The antibody Fv in this example covered a patch of strands and loops on its target, a VOC family protein from Actinomycetota. That surface mixed aromatic and aliphatic side chains with polar groups and exposed backbone. All structures and effects described here came from computation, and none was measured in an experiment.

Target sequence: MTQTATPNPVTWFEIHSADPDRTKAFYGSVFGWTFDDSMPGYSMIDLGDGAPIGGGIAHNDNQYPNDAVFLVQVPDVAAALAAVTEHGGSVVAEQQQTPIGLTFGYAANPDGSVFGVWCPPAE

Starting Fv: VH: EVQLQQSGAEVVRSGASVKLSCTASGFKIKNWSIHWVKQRPEKGLEWIGWIDRDGKKYYVPKFQGKATMTADTSSNTAYLQLSSLTSEDTAVYYCNAMSDVPYHFAEYWGQGTLVTVSA VL: DIVMTQSQKFMSTSVGDRVSITCKASQNIGNLLAWYQQKPGQSPKLMIYSASKRYTGVPDRFTGSGSGTDFTLTISNMQSEDLADYFCQQYYSRPFTFGAGTKLELK

The predicted pose of the binder on its target:
């Protein structure tokens, strides 16, 4: 019996696009999204202060399909990826870490659907 | 256009202090981690330290007491002050800004500021 | 401090060649390794982080590999604009440290 287990939340989504200008125009026209392009190769989506999750559009350098994925926030990315493998999923990208501390990885469920896991920098 | 613009070259006397500036345009420095790097021709690149997005500072131990980093969010400018200058302080000094989100990392470098310490 | 060793200071190459630049860490750093390119009179440019992840805008001909202590930056089909100094940098443990660099030169 587990009475206090808290589900790991989805806190980010990412759209991969080989044509980010067209993609921004599409979502801007359909849903009124606006974008912050200060990070090269990435457009942060301005969904307003009350939005339940954040997201962005990443320029796809032909490394992945043009798709959209959710990212589950976890306390330990390597541990989450190991649990994916233990439960019949697979690791698509092992844990990586940015120079300023954010960790992330990609996995697939047993049906092959890709999703991400991530952990914000300590502190 | 997104950039970090650093202050111009400095020639300063041994024992003096100098304050270098690094001004961002196209983003707000309060949302980025600001780093300083020293480069000497035969010594390569050395980190000096950084100010993280929470305003916390880290100095590499050899630069504690030598370097003082500050940031002014109202002017969108980071500063590096170097004190008690010696010939060992002659170098190019870079500022560097970093930010991350899930799956993505970004950085910008300033153009560098040459500091020359004269006797 | 973790010492990053790039054993070759210079490497001669030709346009179209496959070039491999090596970097060795003095201890296990996992995959917490970046590669930087620097041309004369310019600031460093990030090429690879997390040992193998290409930074935005970096051409596919640049690949990073390795983990633990031994790392390689490989340039396939070398282009004239790739002539530069290349530095590895660890971010496993503070203070973060750089290798001394490897300069690519034309034969």
């Amino acid at each position: 019996m587990t009475q206090t287990a808290t589900p790991n939340p989805v806190t980010w989504f990412e759209i991969h696009s080989a044509d980010p200008d067209r993609t921004k125009a599409f979502y801007g026209s359909v849903f009124g999204w606006t974008f912050d392009d200060s990070m090269p190769g990435y457009s942060m989506i301005d969904l307003g202060d009350g939005a339940p999750i954040g997201g962005g559009i990443a320029h796809n350098d032909n490394q992945y399909p043009n798709d959209a994925v959710f990212l589950v926030q976890v306390p330990d990315v390597a541990a989450a990826l190991a649990a994916v493998t233990e439960h019949g999923g697979s690791v698509v990208a092992e844990q990586q870490q940015t120079p300023i501390g954010l960790t992330f990885g990609y996995a697939a469920n047993p049906d092959g659907s890709v999703f991400g896991v991530w952990c914000p920098p300590a502190e | 256009e997104v950039q970090l613009q650093q202050s111009g070259a400095e020639v300063v006397r041994s024992g003096a202090s100098v304050k270098l500036s690094c001004t961002a345009s196209g983003f707000k420095i309060k949302n980025w981690s600001i780093h300083w790097v020293k480069q000497r021709p035969e010594k390569g690149l050395e980190w000096i330290g950084w100010i993280d997005r929470d305003g916390k500072k880290y100095y590499v131990p050899k630069f504690q007491g030598k370097a003082t980093m500050t940031a002014d969010t109202s002017s969108n400018t980071a500063y590096l002050q170097l004190s008690s200058l010696t010939s060992e302080d002659t170098a190019v000094y870079y500022c560097n800004a970093m930010s991350d989100v899930p799956y993505h990392f970004a950085e910008y470098w300033g153009q560098g500021t040459l500091v020359t310490v004269s006797a | 401090d973790i010492v990053m060793t790039q054993s070759q200071k210079f490497m001669s190459t030709s346009v179209g060649d496959r070039v491999s630049i090596t970097c060795k860490a003095s201890q296990n750093i996992g995959n917490l390794l970046a590669w930087y390119q620097q041309k004369p009179g310019q600031s460093p440019k990030l090429m690879i982080y997390s040992a193998s992840k290409r930074y935005t805008g970096v051409p596919d001909r640049f690949t990073g590999s390795g983990s633990g202590t031994d790392f390689t930056l490989t340039i396939s089909n070398m282009q004239s604009e790739d002539l530069a100094d290349y530095f590895c940098q660890q971010y496993y443990s503070r203070p973060f440290t750089f290798g001394a660099g490897t300069k690519l030169e034309l034969k």

Residues are numbered sequentially along each chain, not by an antibody scheme. Binder residues are marked VH or VL.

The first design changed VH Trp32 to Phe in CDR-H1, where the indole had rested against target Met39. Predicted binding was weaker than for the starting Fv. The phenyl ring only grazed target Ser38 and Met39, so it probably gave up nonpolar contact without supplying a polar one in return.

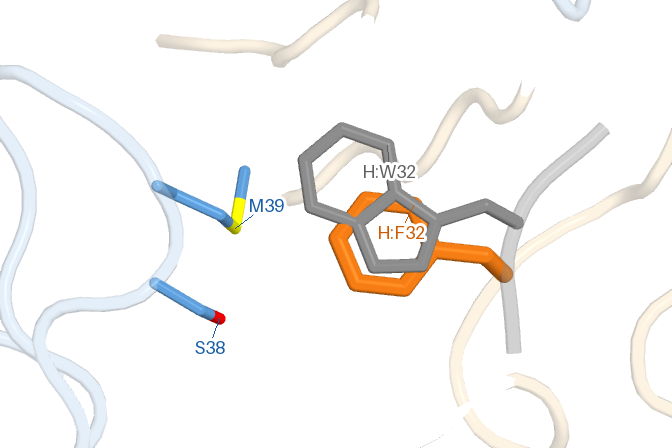
VH Trp32 to Phe beside target Ser38 and Met39, with the old side chain gray, the new one orange and target residues blue. The close-ups each come from a single predicted structure, whose polar contacts are dashed; the text counts only contacts that most of the models share.

Nearby in CDR-H1, VH Phe27, which had just brushed target Ser38, was changed to Leu. The prediction was essentially unchanged. Leucine made the same faint contact, suggesting that the ring had contributed little. Hydrogen bonds appeared from VL Lys53 to target Gln96 and from VL Arg94 to the backbone of target Ala122, without net benefit.

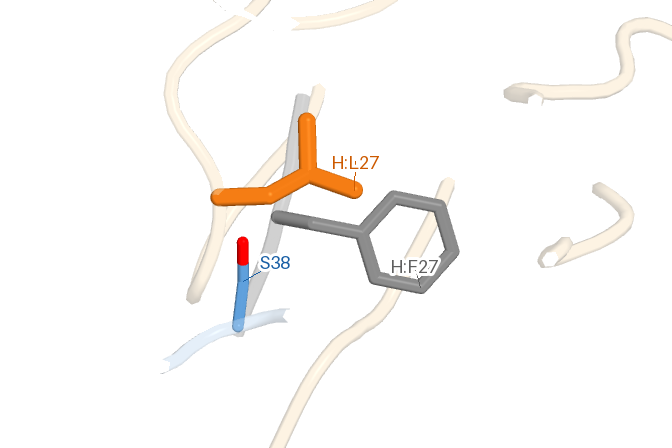
VH Phe27 to Leu near target Ser38.

Another swap in the starting Fv, VH Trp32 to Tyr, again replaced the indole lying against target Met39. It was predicted to improve binding and was carried forward. Tyrosine hydrogen-bonded to target Ser38, an interaction unavailable to a phenylalanine side chain, which may explain why the two rings fared differently. Contacts also shifted elsewhere: VH Tyr103 gained a hydrogen bond to target Gln96, and VH Pro102 exchanged target Trp12 for Tyr106.

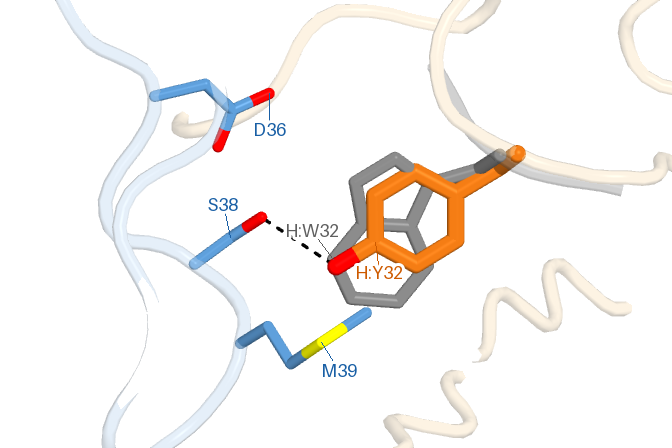
VH Trp32 to Tyr near target Asp36, Ser38 and Met39, with the old binder laid onto the new pose.

The next design combined VH Phe27 to Leu with VH Val101 to Ala in CDR-H3. The phenylalanine now lay against target Ser38, while the valine touched target Trp12, Tyr42 and Met44. The modelled interaction got stronger, and both swaps were kept. VH Leu27 only skimmed target Asp36 and Ser38, VH Ala101 retained the contact with target Tyr42, and VH Tyr32 settled against target Ser38. The leucine's earlier neutrality pointed toward the alanine, perhaps through relief of crowding, but alanine was never tested alone.

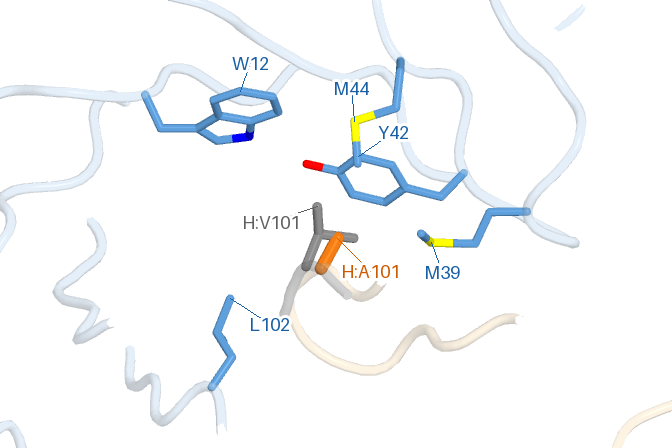
VH Val101 to Ala among target Trp12, Met39, Tyr42, Met44 and Leu102.

VH Ser99 to Pro in CDR-H3 was then paired with VL Arg94 to Gly in CDR-L3. The serine had lightly touched target Met39, Met44 and Ile100, and the arginine had hydrogen-bonded to the target backbone at Ala122 and Glu123. The result was a large predicted loss against the best design so far. Proline met target Met39, but glycine made no lasting contact, and VH Asp100 lost its hold on target Thr98 and Ile100. Proline's constrained backbone may have distorted the loop, or the missing arginine may have loosened the VL side; the design could not separate these possibilities.

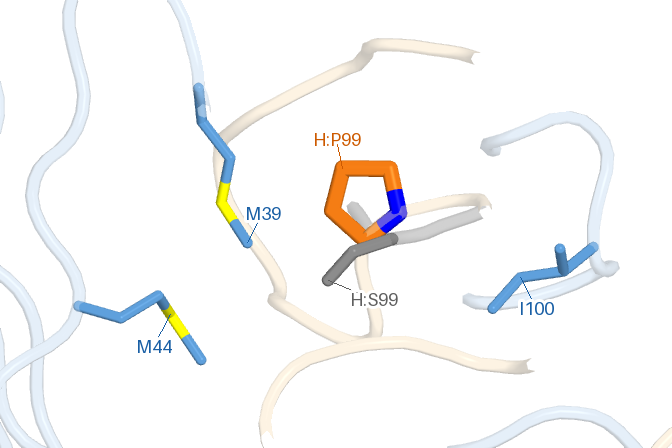
VH Ser99 to Pro near target Met39, Met44 and Ile100.

In CDR-H3, VH Tyr103 was changed to Phe. The tyrosine had hydrogen-bonded to target Tyr64 and Gln96 while nestling among those residues, Phe104 and Tyr106. Predicted binding was much weaker. Phenylalanine kept the aromatic neighbours but lost the hydrogen bonds and the contact with target Gln96, suggesting that this partly polar site needed more than a ring. A new salt bridge from VL Arg94 to target Glu123 did not compensate.

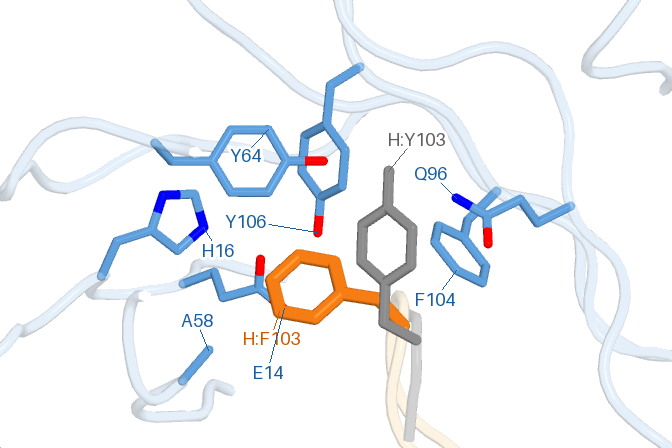
VH Tyr103 to Phe with target Tyr64, Gln96, Phe104 and Tyr106 among the surrounding residues.

VH Tyr108 to Asn altered the end of CDR-H3, where the tyrosine had leaned on target Ser38 and hydrogen-bonded to its backbone. This swap was expected to hurt. Asparagine made no persistent contact with the target; although it can form hydrogen bonds, it was probably too short to reach.

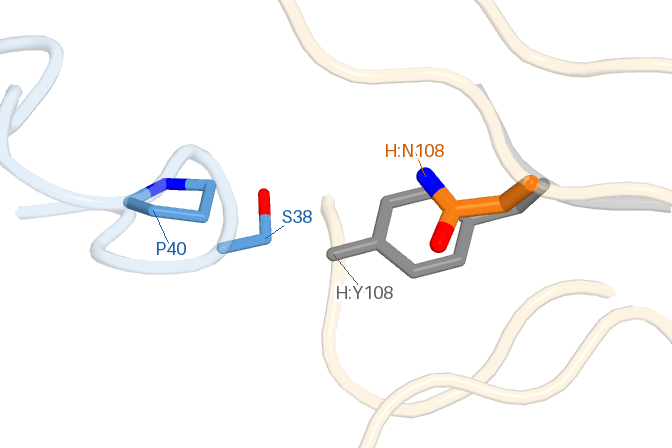
VH Tyr108 to Asn near target Ser38 and Pro40.

In CDR-L1, VL Leu32, which had sat against target Gln97, was changed to Met. Predicted binding stayed about level, and leucine was retained. Methionine touched the glutamine only lightly, so the position seemed to tolerate either nonpolar side chain.

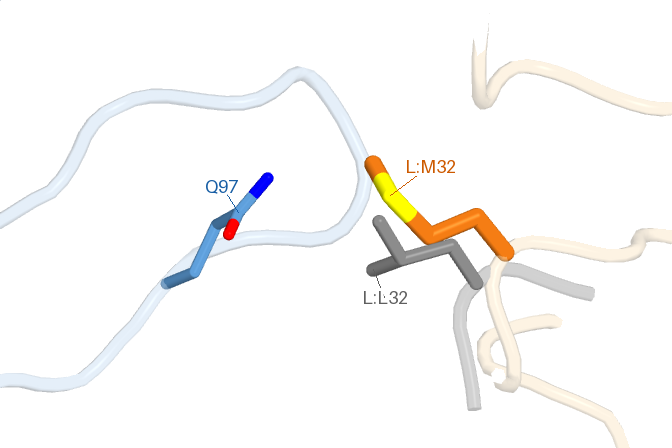
VL Leu32 to Met beside target Gln97.

VH Tyr32 to Leu was tried together with VH Phe105 to Asn in CDR-H3. The tyrosine had hydrogen-bonded to target Ser38, and the phenylalanine had covered target Pro99 and Ile100. The pair was predicted to impair binding severely. No reliable placement of the Fv emerged, so new contacts could not be described. Removing a hydrogen-bonding group and putting an amide against a nonpolar patch were both plausible causes, but neither was isolated.

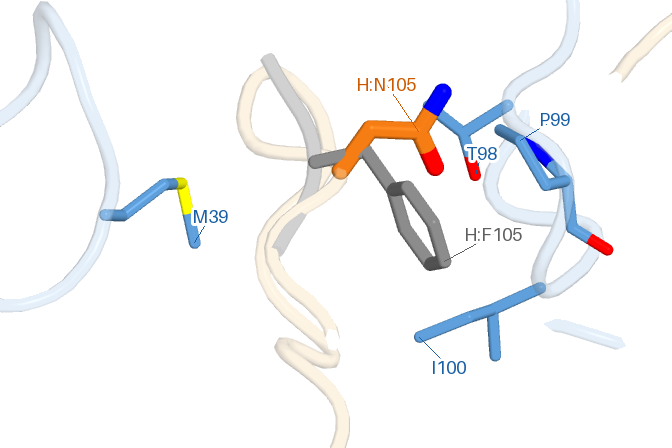
VH Phe105 to Asn near target Met39, Thr98, Pro99 and Ile100, with the variant laid onto the earlier design's pose.

Another design joined VH Lys28 to Arg in CDR-H1 with VH Ser99 to Gly. The lysine had formed a salt bridge with target Asp46 and used its own backbone to hydrogen-bond to target Asp36; the serine had grazed target Met39, Met44 and Ile100. The modelled interaction was much the same, and neither swap was kept. Arginine preserved the backbone bond, which does not require a particular side chain, and rested on target Asp36 in place of the salt bridge, perhaps an even trade. Glycine remained in faint contact with target Met39 and Ile100.

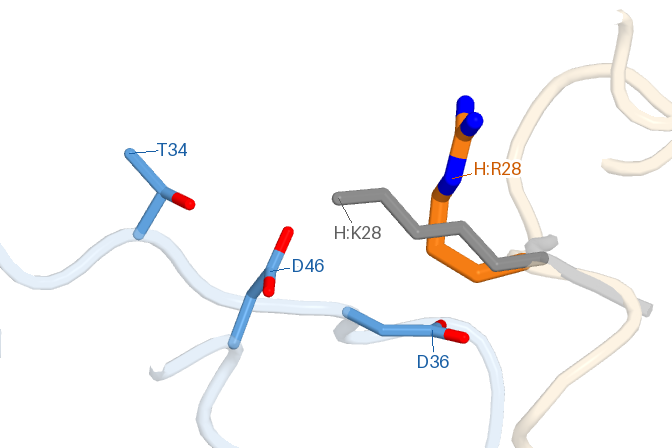
VH Lys28 to Arg near target Thr34, Asp36 and Asp46.

VL Tyr91 to Leu replaced a CDR-L3 ring that had pressed against target Pro99. This brought a predicted gain and became the best design so far. Leucine itself only brushed target Pro99 and Ile100, but VL Leu32 now reached target Pro99, and VL Arg94 formed a salt bridge with target Glu123. The smaller side chain may have let neighbouring residues settle closer, since its own contacts did not explain the gain.

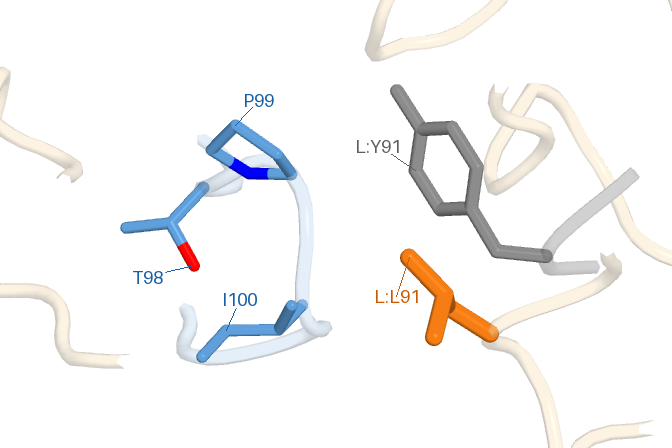
VL Tyr91 to Leu beside target Thr98, Pro99 and Ile100.

On this background, VH Tyr103 was changed to Asn. The tyrosine had been lodged among target Tyr64, Gln96, Phe104 and Tyr106, though without hydrogen bonds in this model. Predicted binding was weaker. Asparagine reached only target Phe104, and neighbouring VH Pro102 lost target Tyr106. Together with the phenylalanine result, this suggested that the site favored both ring and hydroxyl, although the contacts did not explain why the more conservative swap had cost more.

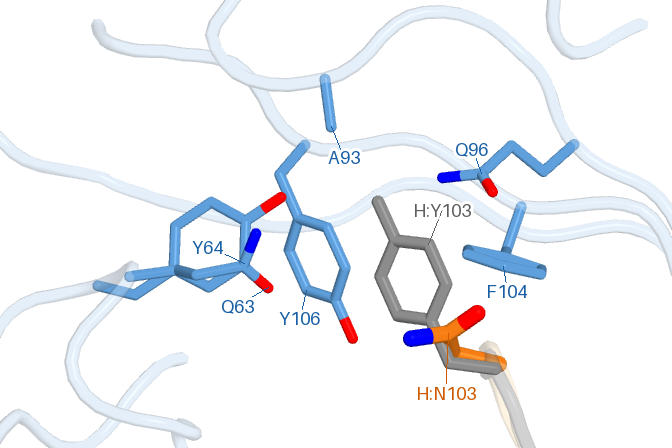
VH Tyr103 to Asn with target Tyr64, Gln96, Phe104 and Tyr106 among the surrounding residues.

VH Ser99 to Gly was also tested alone, removing a side chain at the fringe of target Met39, Met44 and Ile100. It made no appreciable difference to the prediction, and serine stayed. Glycine just touched target Met39, while VH Tyr103 regained its hydrogen bond to target Tyr64. The serine side chain apparently contributed little.

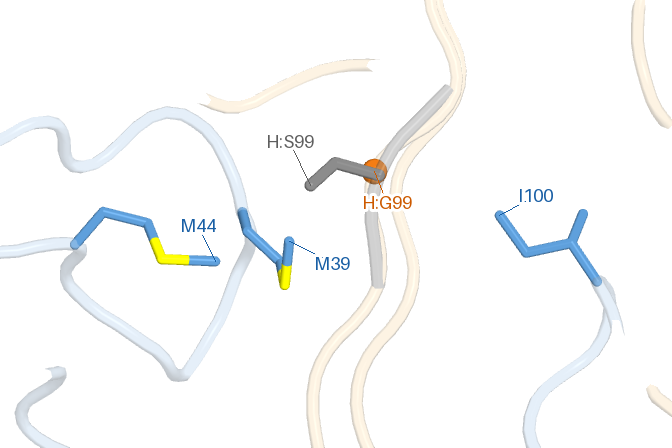
VH Ser99 to Gly near target Met39, Met44 and Ile100.

VH His104 to Met changed a CDR-H3 residue that had fitted against target Met39, Gly41 and Tyr42 and hydrogen-bonded to the backbone of that glycine. The modelled interaction got weaker. Methionine touched the same residues but lacked the hydrogen bond, so filling the space was probably not enough.

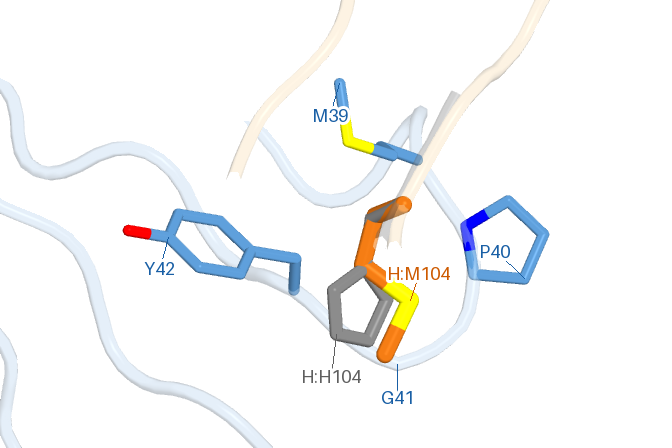
VH His104 to Met beside target Met39, Pro40, Gly41 and Tyr42.

The best design overall carried VH Phe27 to Leu, VH Trp32 to Tyr, VH Val101 to Ala and VL Tyr91 to Leu. Its interface was modelled with confidence, and its predicted binding was far stronger than that of the starting Fv.

Final Fv: VH: EVQLQQSGAEVVRSGASVKLSCTASGLKIKNYSIHWVKQRPEKGLEWIGWIDRDGKKYYVPKFQGKATMTADTSSNTAYLQLSSLTSEDTAVYYCNAMSDAPYHFAEYWGQGTLVTVSA VL: DIVMTQSQKFMSTSVGDRVSITCKASQNIGNLLAWYQQKPGQSPKLMIYSASKRYTGVPDRFTGSGSGTDFTLTISNMQSEDLADYFCQQLYSRPFTFGAGTKLELK

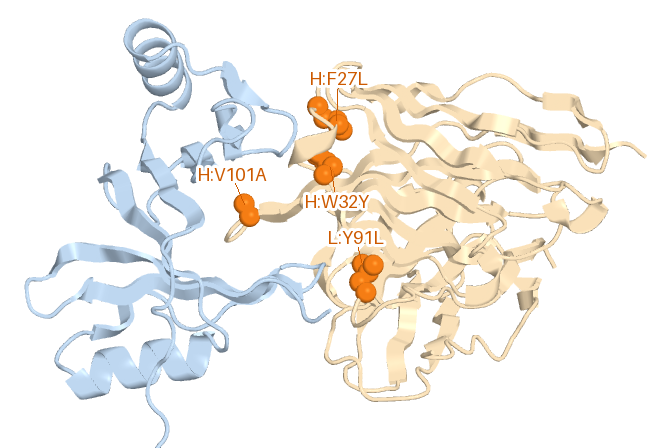
The final complex, with the target pale blue, the binder pale orange and side chains that differ from the start shown as orange spheres.

The predictions favored polar rings at the main contact sites: tyrosine at VH 103 among target Tyr64, Gln96, Phe104 and Tyr106, tyrosines at VH 32 and 108 for target Ser38, and histidine at VH 104 for the backbone of target Gly41. Less bulk was favored at VL 91 and, less certainly, at VH 101, while VH 27, VH 99 and VL 32 tolerated the modest swaps tested alone.

The final model also placed VH Phe105 over target Pro99 and Ile100, VH Asp100 at target Thr98, and VH Lys28, VH Lys30 and VL Arg94 opposite the target's acidic Asp46 and Glu123, though none of these was tested alone. The predictions argued against the paired swaps that introduced VH Pro99 with VL Gly94 or VH Leu32 with VH Asn105. Most consistently, they disfavored replacing the polar rings with side chains that were too short or unable to make the same hydrogen bonds.